# Reshaping a nanobody against a bacterial enoyl-CoA hydratase

The surface this nanobody covers on a bacterial enoyl-CoA hydratase is a patchwork of loops and short helices, with hydrophobic side chains interspersed among polar and positively charged ones. The binder meets it with all three CDR loops and part of its framework.

The target sequence is: MRIATRSLKYGFPIARTLGNCLSAATLARLVGLLGEATVIDMLYTSRLIEADEALRIGLVNEVVEDHEAVVARSDALARQIAGHAPLTLRVTKELLRRLRHRLPVVDDDDLIGMVYTSADFKEGMAAFLEKRKPNWQGR

The starting binder is: QVQLVESGGGLVQAGGSLRLSCAASGFTFGSGQFYWYRQAPGKEREWVAAIIVLFDITEYADSVKGRFTISRDNAKNTVYLQMNSLKPEDTAVYYCYVEAYDDYWGQGTQVTVSA

Predicted starting complex, target first:
């Protein structure tokens, strides 16, 4: 269950900032949650999704006004769920965990290694330390 | 104003353990992708671990897999790095970094692993 505040701004600006990457397993989980088109849009544009869009696309289940409301709502949900059949909830949670482990195994070592040993990843780190914008070279 | 404060560094013998903390403020904790990076003397800063808080997704550099665990406590707005089976080559300044609209870095905490 994911609850956000009205002020939510959420994205994956990795291509704009450090030039790092996500694993195939992480991408598969994000695609399952948001759809491939949304994941591509967020990763390629580095744009931030705001609370109303996050709710519409299923990134979050609920939007509340502030952190105090998040705590209050989380407590209310916990009490509601605590009144339900514990075995059913535990079995459901475990079956969902097993389904996540059934995602195809994809060998990504070559691509992960390419990014993290790239001149661009080193540039992303150097640009931060020098307080400047990165100069991406594609290698 | 976003602020990241690392703590928990120190001197430890090889084979020992430390737990680093990164306390976040001025920022919606659940919307962040948090990273631990480290920089040894004379070397470039390297990635260690990451957590995508909203989905509870964790990733690790090959050099620390099985030894380090990244985790979070939403109530304390804090990300942790549990470091076990420490080696002298783990000696570095460890930095907390969060990816949001802009990047934010902590000031770092020193970890020294003696032989």
């Amino acid at each position: 269950m994911r609850i956000a505040t009205r002020s939510l701004k959420y994205g994956f600006p990795i291509a704009r900032t450090l030039g790092n990457c996500l694993s195939a397993a992480t991408l598969a989980r994000l695609v399952g949650l948001l759809g491939e088109a949304t994941v591509i849009d967020m990763l390629y544009t580095s744009r931030l999704i705001e609370a109303d869009e996050a709710l519409r696309i299923g990134l979050v289940n609920e939007v509340v006004e502030d952190h105090e409301a998040v705590v209050a709502r989380s407590d209310a949900l916990a009490r509601q769920i605590a009144g339900h059949a514990p075995l059913t909830l535990r079995v459901t949670k475990e079956l969902l965990r097993r389904l996540r482990h059934r995602l195809p195994v994809v060998d990504d070592d070559d691509l992960i290694g390419m990014v993290y040993t790239s001149a661009d990843f080193k540039e992303g780190m150097a640009a931060f330390l020098e307080k400047r914008k990165p100069n991406w070279q594609g290698r | 104003q976003v602020q990241l404060v690392e703590s928990g560094g120190g001197l430890v013998q090889a084979g020992g353990s430390l737990r680093l903390s990164c306390a976040a403020s001025g920022f919606t904790f659940g919307s962040g992708q948090f990273y631990w990076y480290r920089q040894a003397p004379g070397k470039e800063r390297e990635w260690v671990a990451a957590i995508i808080v909203l989905f509870d997704i964790t990733e690790y550099a090959d050099s620390v897999k099985g030894r380090f665990t990244i985790s979070r406590d939403n109530a304390k707005n804090t990300v942790y790095l549990q470091m076990n089976s420490l080696k002298p080559e783990d000696t570095a300044v460890y930095y907390c970094y969060v990816e949001a609209y802009d990047d934010y870095w902590g000031q770092g905490t020193q970890v020294t692993v003696s032989a």

Residues are numbered sequentially along each chain, not by an antibody scheme. Every structure and binding effect described here is a computational prediction, not a measurement. Each mutant is made from the running best and compared with it.

## CDR2 and the Thr17 region

The first mutant changes the binder's Phe55 to Ser. This CDR2 ring rests among the target's Arg2, Tyr10, Leu30, Leu33 and Leu59. If the binder undergoes this substitution, its complex is predicted to form far less readily. The mutant cannot be placed reliably on the target, probably because a small polar side chain leaves the leucine patch uncovered. The starting design remains the running best.

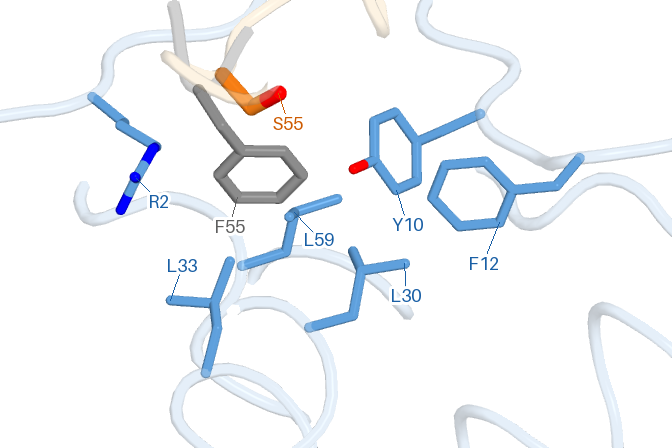
Binder Phe55 to Ser, with the old side chain in gray, the new one in orange, and target Arg2, Tyr10, Phe12, Leu30, Leu33 and Leu59 in blue. The close-ups each come from a single predicted structure, whose polar contacts are dashed; a bond that most other predictions lack is treated as absent in the text.

The next mutant combines Ser31 to Thr, Leu54 to Thr and Asp56 to Phe. Ser31 touches the target's Tyr10, Leu54 lies against its Arg2, Tyr10 and Leu59, and Asp56 only grazes its Arg29. It would seem that the trio leaves predicted affinity much lower. No dependable arrangement of the complex emerges, and the mutant is dropped. Losing leucine's hydrophobic bulk could matter, but no single substitution can be blamed.

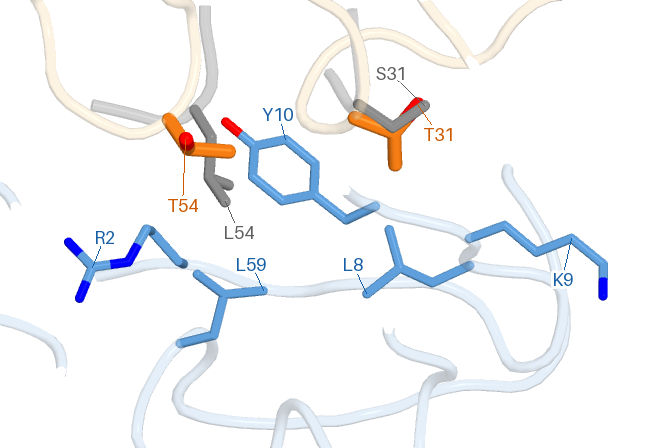
Binder Leu54 to Thr and Ser31 to Thr, laid onto the earlier design's pose near target Arg2, Tyr10 and Leu59.

In CDR3 comes Glu99 to Gln. The glutamate touches the target's Pro13 and hydrogen-bonds to its Thr17. Here's my read on the prediction: probably a gain in affinity. Glutamine keeps both contacts, reaches target Ile14 and adds a hydrogen bond to target Asn20, while binder Phe55 picks up target Leu34. A neutral amide can donate as well as accept hydrogen bonds, and likely costs less to bury than a charge. Gln99 is carried forward.

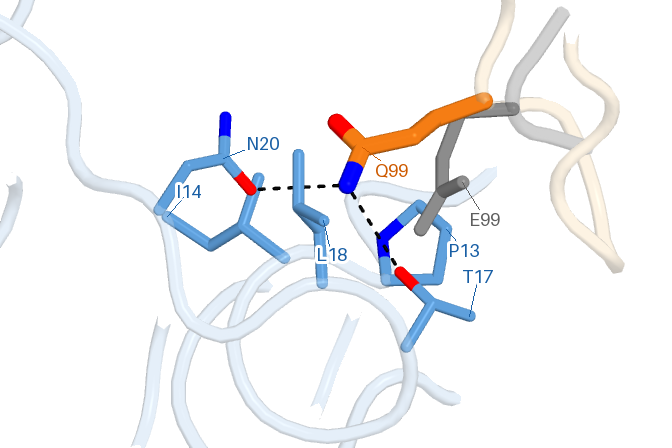
Binder Glu99 to Gln beside target Pro13, Ile14, Thr17 and Asn20.

Back in CDR2, Leu54 to Trp enlarges the side chain facing the target's Arg2, Tyr10 and Leu59. With this substitution, the complex is expected to form less readily. Tryptophan additionally reaches target Ala4, Leu8 and Val60, but binder Phe55 loses target Leu34, and binder Glu44 loses a salt bridge to target Lys122. The double ring may shift the whole binder, trading distant contacts for local ones. Leu54 stays.

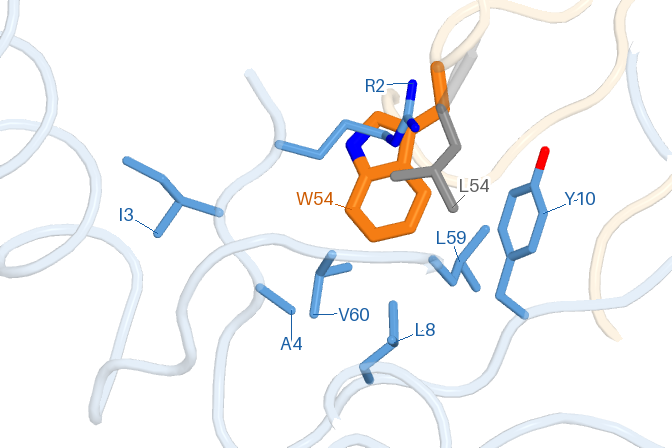
Binder Leu54 to Trp among target Arg2, Ala4, Leu8, Tyr10, Leu59 and Val60.

Ile57 to Pro alters a CDR2 residue lying along the target's helix at Thr26, Arg29 and Leu30. Modelled affinity appears to end up much lower. Proline makes no lasting contact with the target, and binder Phe55 loses target Tyr10. Its short, closed ring probably cannot cover the helix, and may distort the loop too. Ile57 stays.

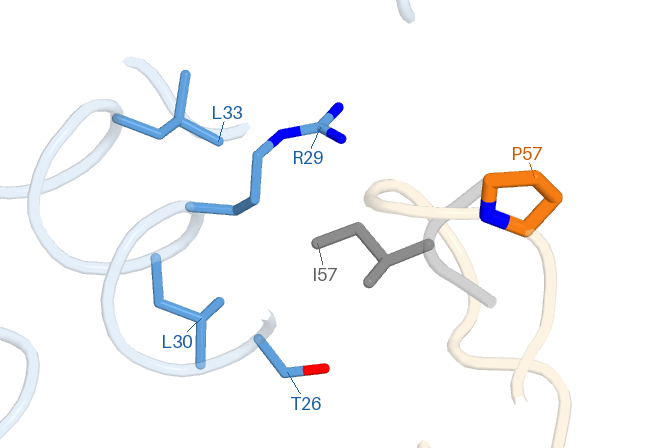
Binder Ile57 to Pro facing target Thr26, Arg29, Leu30 and Leu33.

## The contacts at Asn20, Ser23, Tyr10 and Arg16

Another mutant combines Tyr35 to Leu, Glu59 to Thr and Tyr97 to Arg. Tyr35 in CDR1 hydrogen-bonds to the target's Asn20, Glu59 in CDR2 does so to its Ser23 and Thr26, and Tyr97 in CDR3 leans on its Leu18. My reading of the model is a probable large loss in affinity. The binding geometry becomes uncertain. Removing hydrogen-bonding groups and setting a charge beside a leucine could each hurt, but their effects cannot be separated. None is kept.

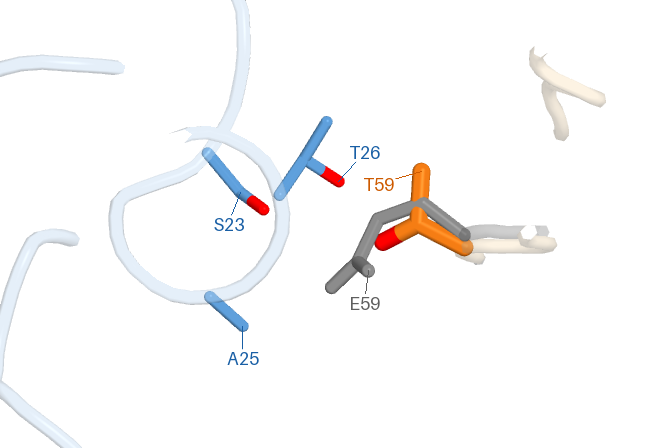
Binder Glu59 to Thr, laid onto the earlier design's pose beside target Ser23, Ala25 and Thr26.

Gln33 to Asn shortens a CDR1 side chain that hydrogen-bonds to the target's Tyr10 and Gly11 backbone and touches its Phe12. If the binder takes this substitution, the complex is predicted to form less readily. Asparagine keeps only the Phe12 contact, and binder Phe55 slips away from target Tyr10, Leu34 and Leu59, with some new contacts appearing elsewhere. The same amide, one carbon shorter, apparently cannot reach its partners. Gln33 stays.

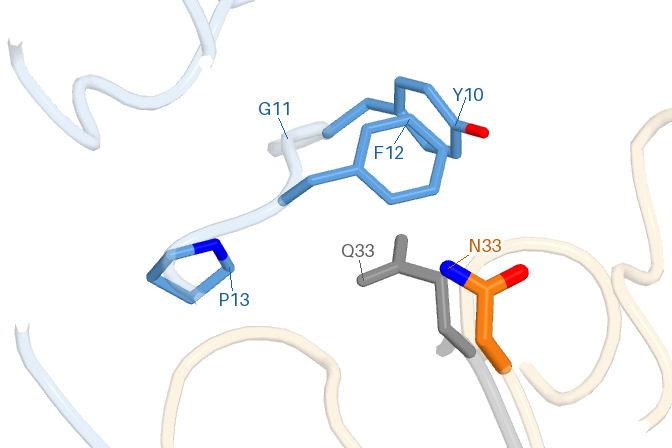
Binder Gln33 to Asn beside target Tyr10, Gly11, Phe12 and Pro13.

Tyr101 to His changes a CDR3 residue whose backbone hydrogen-bonds to the target's Arg16, and which also rests against Arg16 and Leu48. It would seem that this leaves computed affinity about where it was. Histidine retains the backbone bond and the Leu48 contact, suggesting that the larger ring adds little. The running best is unchanged.

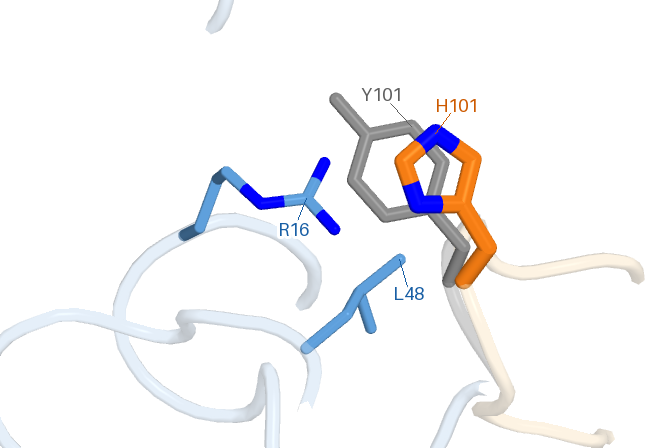
Binder Tyr101 to His near target Arg16 and Leu48.

Tyr101 to Gln replaces the same ring, beside target Arg16 and Leu48, with a flexible amide. My read on this prediction is that there is probably no real difference. Glutamine also keeps the backbone bond and touches Leu48, so aromatic character seems unnecessary here. Tyr101 stays.

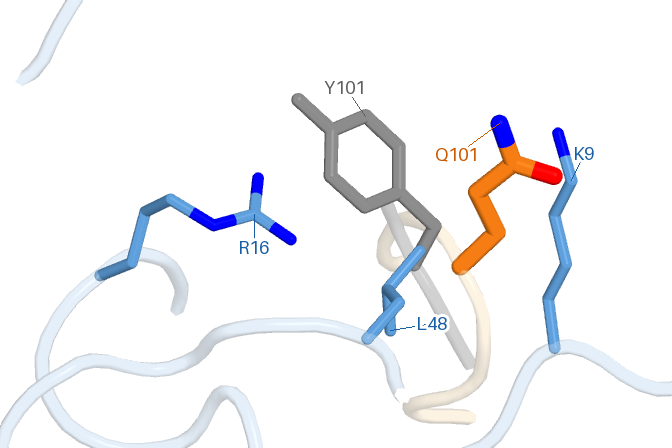
Binder Tyr101 to Gln near target Lys9, Arg16 and Leu48.

Glu59 to Asp shortens the acid that touches the target's Ser23 and hydrogen-bonds to its Ser23 and Thr26. With this substitution, the modelled complex forms more readily. Aspartate keeps the bonds to both residues; meanwhile binder Ile52 gains target Leu30, and binder Phe55 lets go of target Tyr10. A shorter acid may hold the same partners with less flexibility to surrender, and let CDR2 settle against the helix. Asp59 joins Gln99 in the running best.

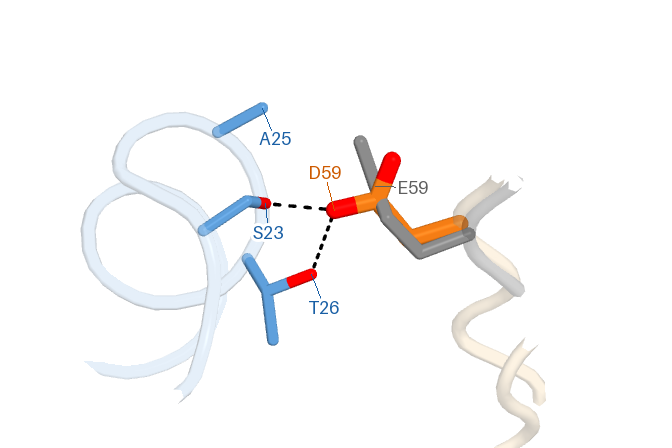
Binder Glu59 to Asp beside target Ser23, Ala25 and Thr26.

## The Leu18 to Leu22 stretch and the leucine patch

Tyr35 to Trp, Ala100 to Ile and Asp103 to Gly arrive together. Tyr35 hydrogen-bonds to the target's Asn20, while in CDR3 Ala100 skims its Gly11 and Pro13 and Asp103 touches its Thr17. The combination seems to leave predicted affinity higher. Trp35 spreads over target Asn20, Cys21 and Leu22, whereas Ile100 and Gly103 make only glancing contact. Binder Tyr37 now hydrogen-bonds to Asn20 in place of Gln99, and binder Trp47 reaches target Ile112. The broad tryptophan ring is a plausible contributor, but the credit belongs to the set, and all three are carried forward.

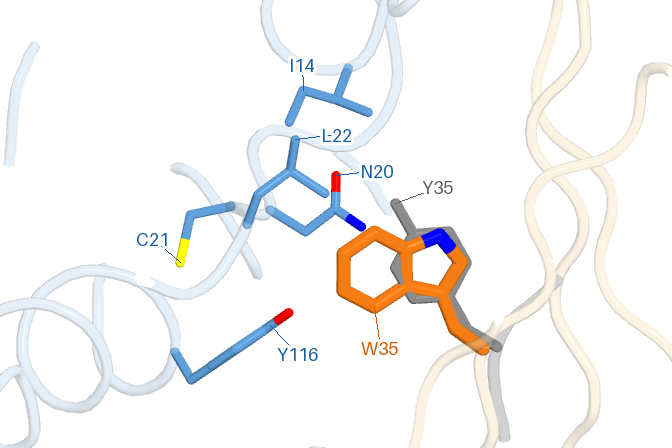
Binder Tyr35 to Trp beside target Asn20, Cys21 and Leu22.

Phe55 to Trp enlarges the ring that now sits among the target's Arg2, Leu30, Leu33, Leu34 and Leu59. I read the prediction as probably no real change in affinity. Tryptophan adds target Tyr10 and Phe12, but the binder's Ile52, Ile57 and Asp59 lose their respective contacts with target Phe12, Leu30 and Thr26. The patch seems to accept either large aromatic, with gains and losses cancelling. Phe55 stays.

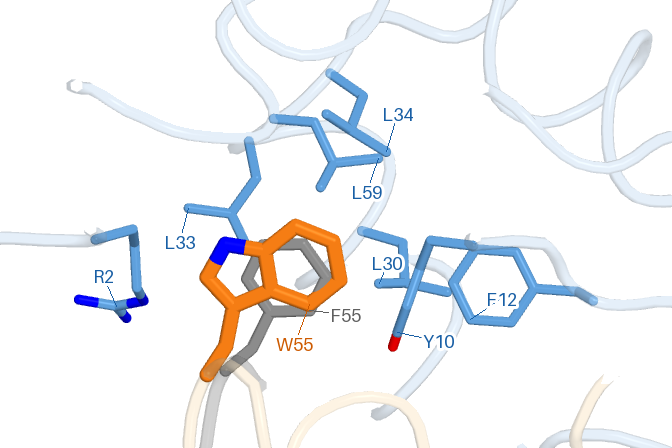
Binder Phe55 to Trp among target Arg2, Tyr10, Phe12, Leu30, Leu33, Leu34 and Leu59.

Tyr97 to Met puts a flexible chain in place of the ring against the target's Leu18. If the binder undergoes this substitution, the complex is expected to form less readily. Methionine still touches Leu18, but binder Tyr37 loses both Leu18 and its bond to target Asn20, which returns to binder Gln99. A rigid ring at position 97 may help hold Tyr37 in place. Tyr97 stays.

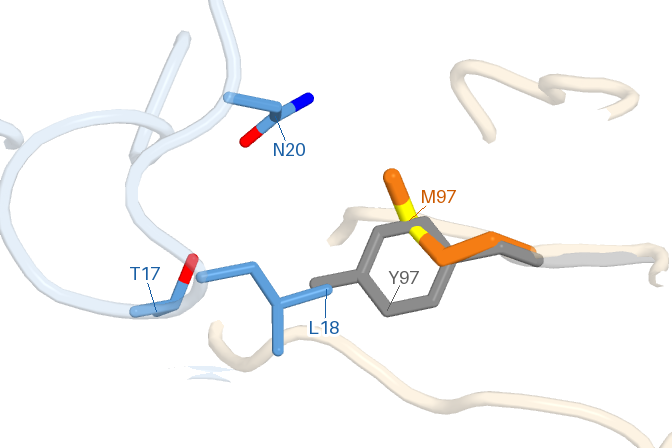
Binder Tyr97 to Met near target Thr17, Leu18 and Asn20.

Tyr97 to Phe removes only the hydroxyl from that ring beside target Leu18. It would seem that modelled affinity stays roughly where it was. Phenylalanine keeps Leu18 and, although some other contacts shift, binder Tyr37 keeps its partners. Together with the methionine mutant, this suggests that the ring matters more than the hydroxyl. The running best retains Tyr97.

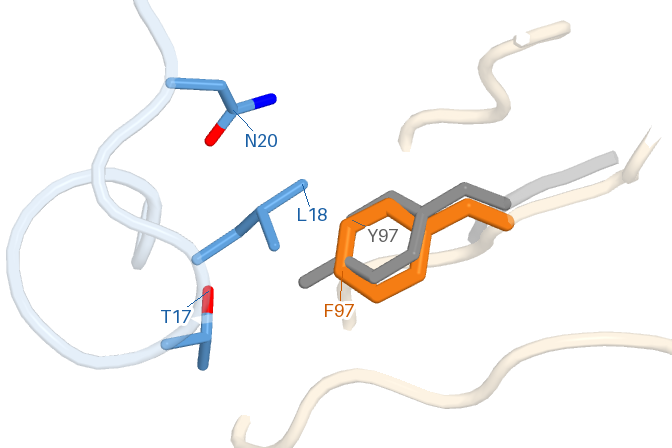
Binder Tyr97 to Phe near target Thr17, Leu18 and Asn20.

## The target segment from Tyr10 to Thr17

Ile52 to Arg changes a CDR2 residue tucked against the target's Phe12 and Leu30. My read of the calculation is a probable steep loss in affinity. The model finds no convincing fit for the mutant. A long, charged side chain likely has neither room nor a partner between these hydrophobic residues. Ile52 stays.

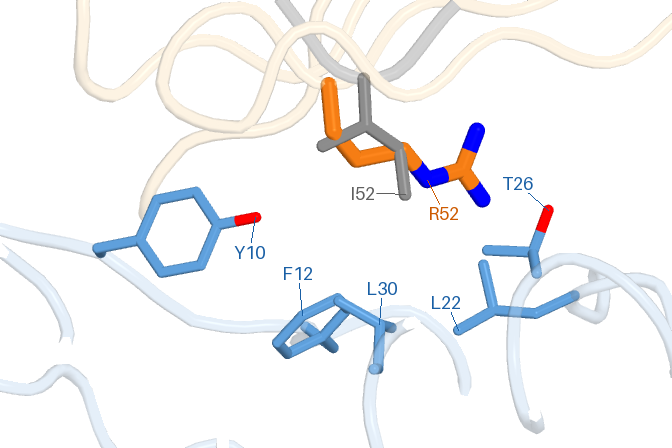
Binder Ile52 to Arg among target Tyr10, Phe12, Leu22, Thr26 and Leu30.

Leu54 to Phe brings a single ring to the site bordered by target Arg2, Tyr10 and Leu59. With it, the complex is predicted to form about as readily. Phenylalanine keeps those neighbors and adds target Val60 without disturbing other contacts. The site apparently tolerates this much bulk, though less than tryptophan brings, without rewarding it. Leu54 stays.

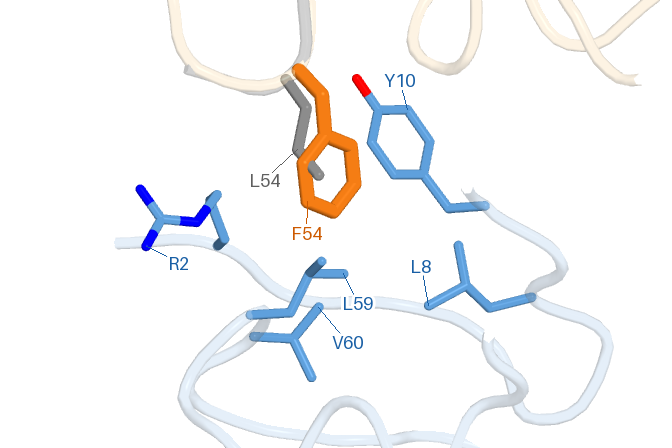
Binder Leu54 to Phe beside target Arg2, Tyr10, Leu59 and Val60.

Gln99 to Lys replaces the amide that lies against the target's Pro13, Ile14 and Thr17 and hydrogen-bonds to Thr17. Predicted affinity looks to be left far lower. No trustworthy pose results. Since glutamine also outperforms glutamate, this site probably disfavors either charge, and nearby target Arg16 may make a positive one especially costly. Gln99 stays.

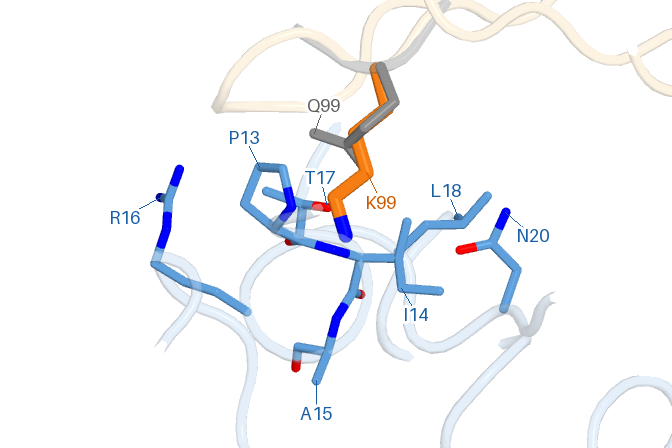
Binder Gln99 to Lys, laid onto the earlier design's pose near target Pro13, Ile14, Arg16 and Thr17.

Tyr101 to Ser strips away the ring that lies against target Arg16 and Leu48. Here's my read on the computed effect: probably no real difference. Serine keeps only the backbone hydrogen bond to Arg16. Every side chain tried here preserves that bond, suggesting that the main chain does the useful work. Tyr101 stays.

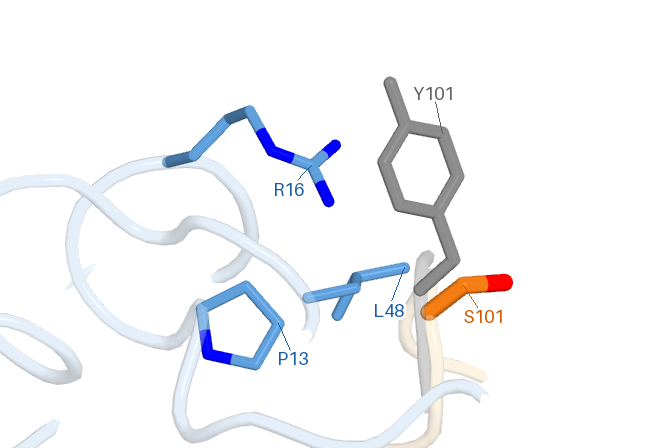
Binder Tyr101 to Ser near target Pro13, Arg16 and Leu48.

## The interface as a whole

The best design overall carries Tyr35 to Trp, Glu59 to Asp, Glu99 to Gln, Ala100 to Ile and Asp103 to Gly. It is predicted to bind far better than the starting nanobody, and its interface is modelled with confidence.

Its sequence is: QVQLVESGGGLVQAGGSLRLSCAASGFTFGSGQFWWYRQAPGKEREWVAAIIVLFDITDYADSVKGRFTISRDNAKNTVYLQMNSLKPEDTAVYYCYVQIYDGYWGQGTQVTVSA

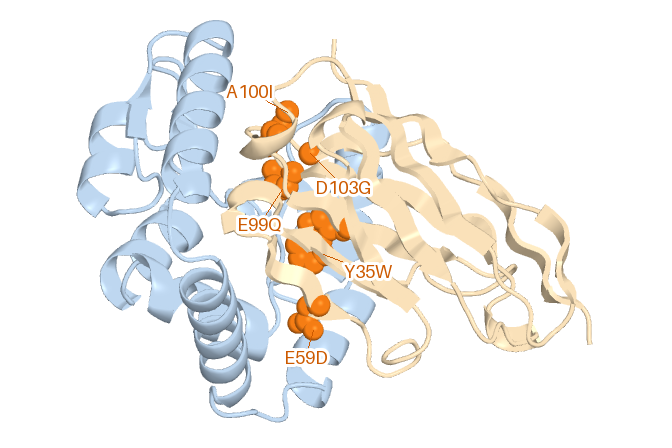
The final complex, with the target in pale blue, the binder in pale orange and the side chains that differ from the start as orange spheres.

The predictions favor a binder that covers the target's leucine patch with a large aromatic at position 55, flanked by isoleucines at 52 and 57 and leucine or phenylalanine at 54. Target Leu18 suits an aromatic ring at binder position 97. Tryptophan at 35 fits the target's Asn20 to Leu22 stretch, though it is supported only in combination with Ile100 and Gly103. The binder's framework residues Tyr37, Glu44, Arg45, Trp47 and Trp105 cover the target's helices from Ile112 to Phe128, but their preferences are untested.

Polar positions call for the proper reach and charge: glutamine at 33 for the target's Tyr10 and Gly11, aspartate at 59 for its Ser23 and Thr26, and neutral glutamine at 99 for its Thr17. Position 101 accepts varied side chains while its backbone meets target Arg16. The predictions argue against charge at 99, arginine at 52, tryptophan at 54, proline at 57, a shortened amide at 33, methionine at 97 and a small polar residue at 55.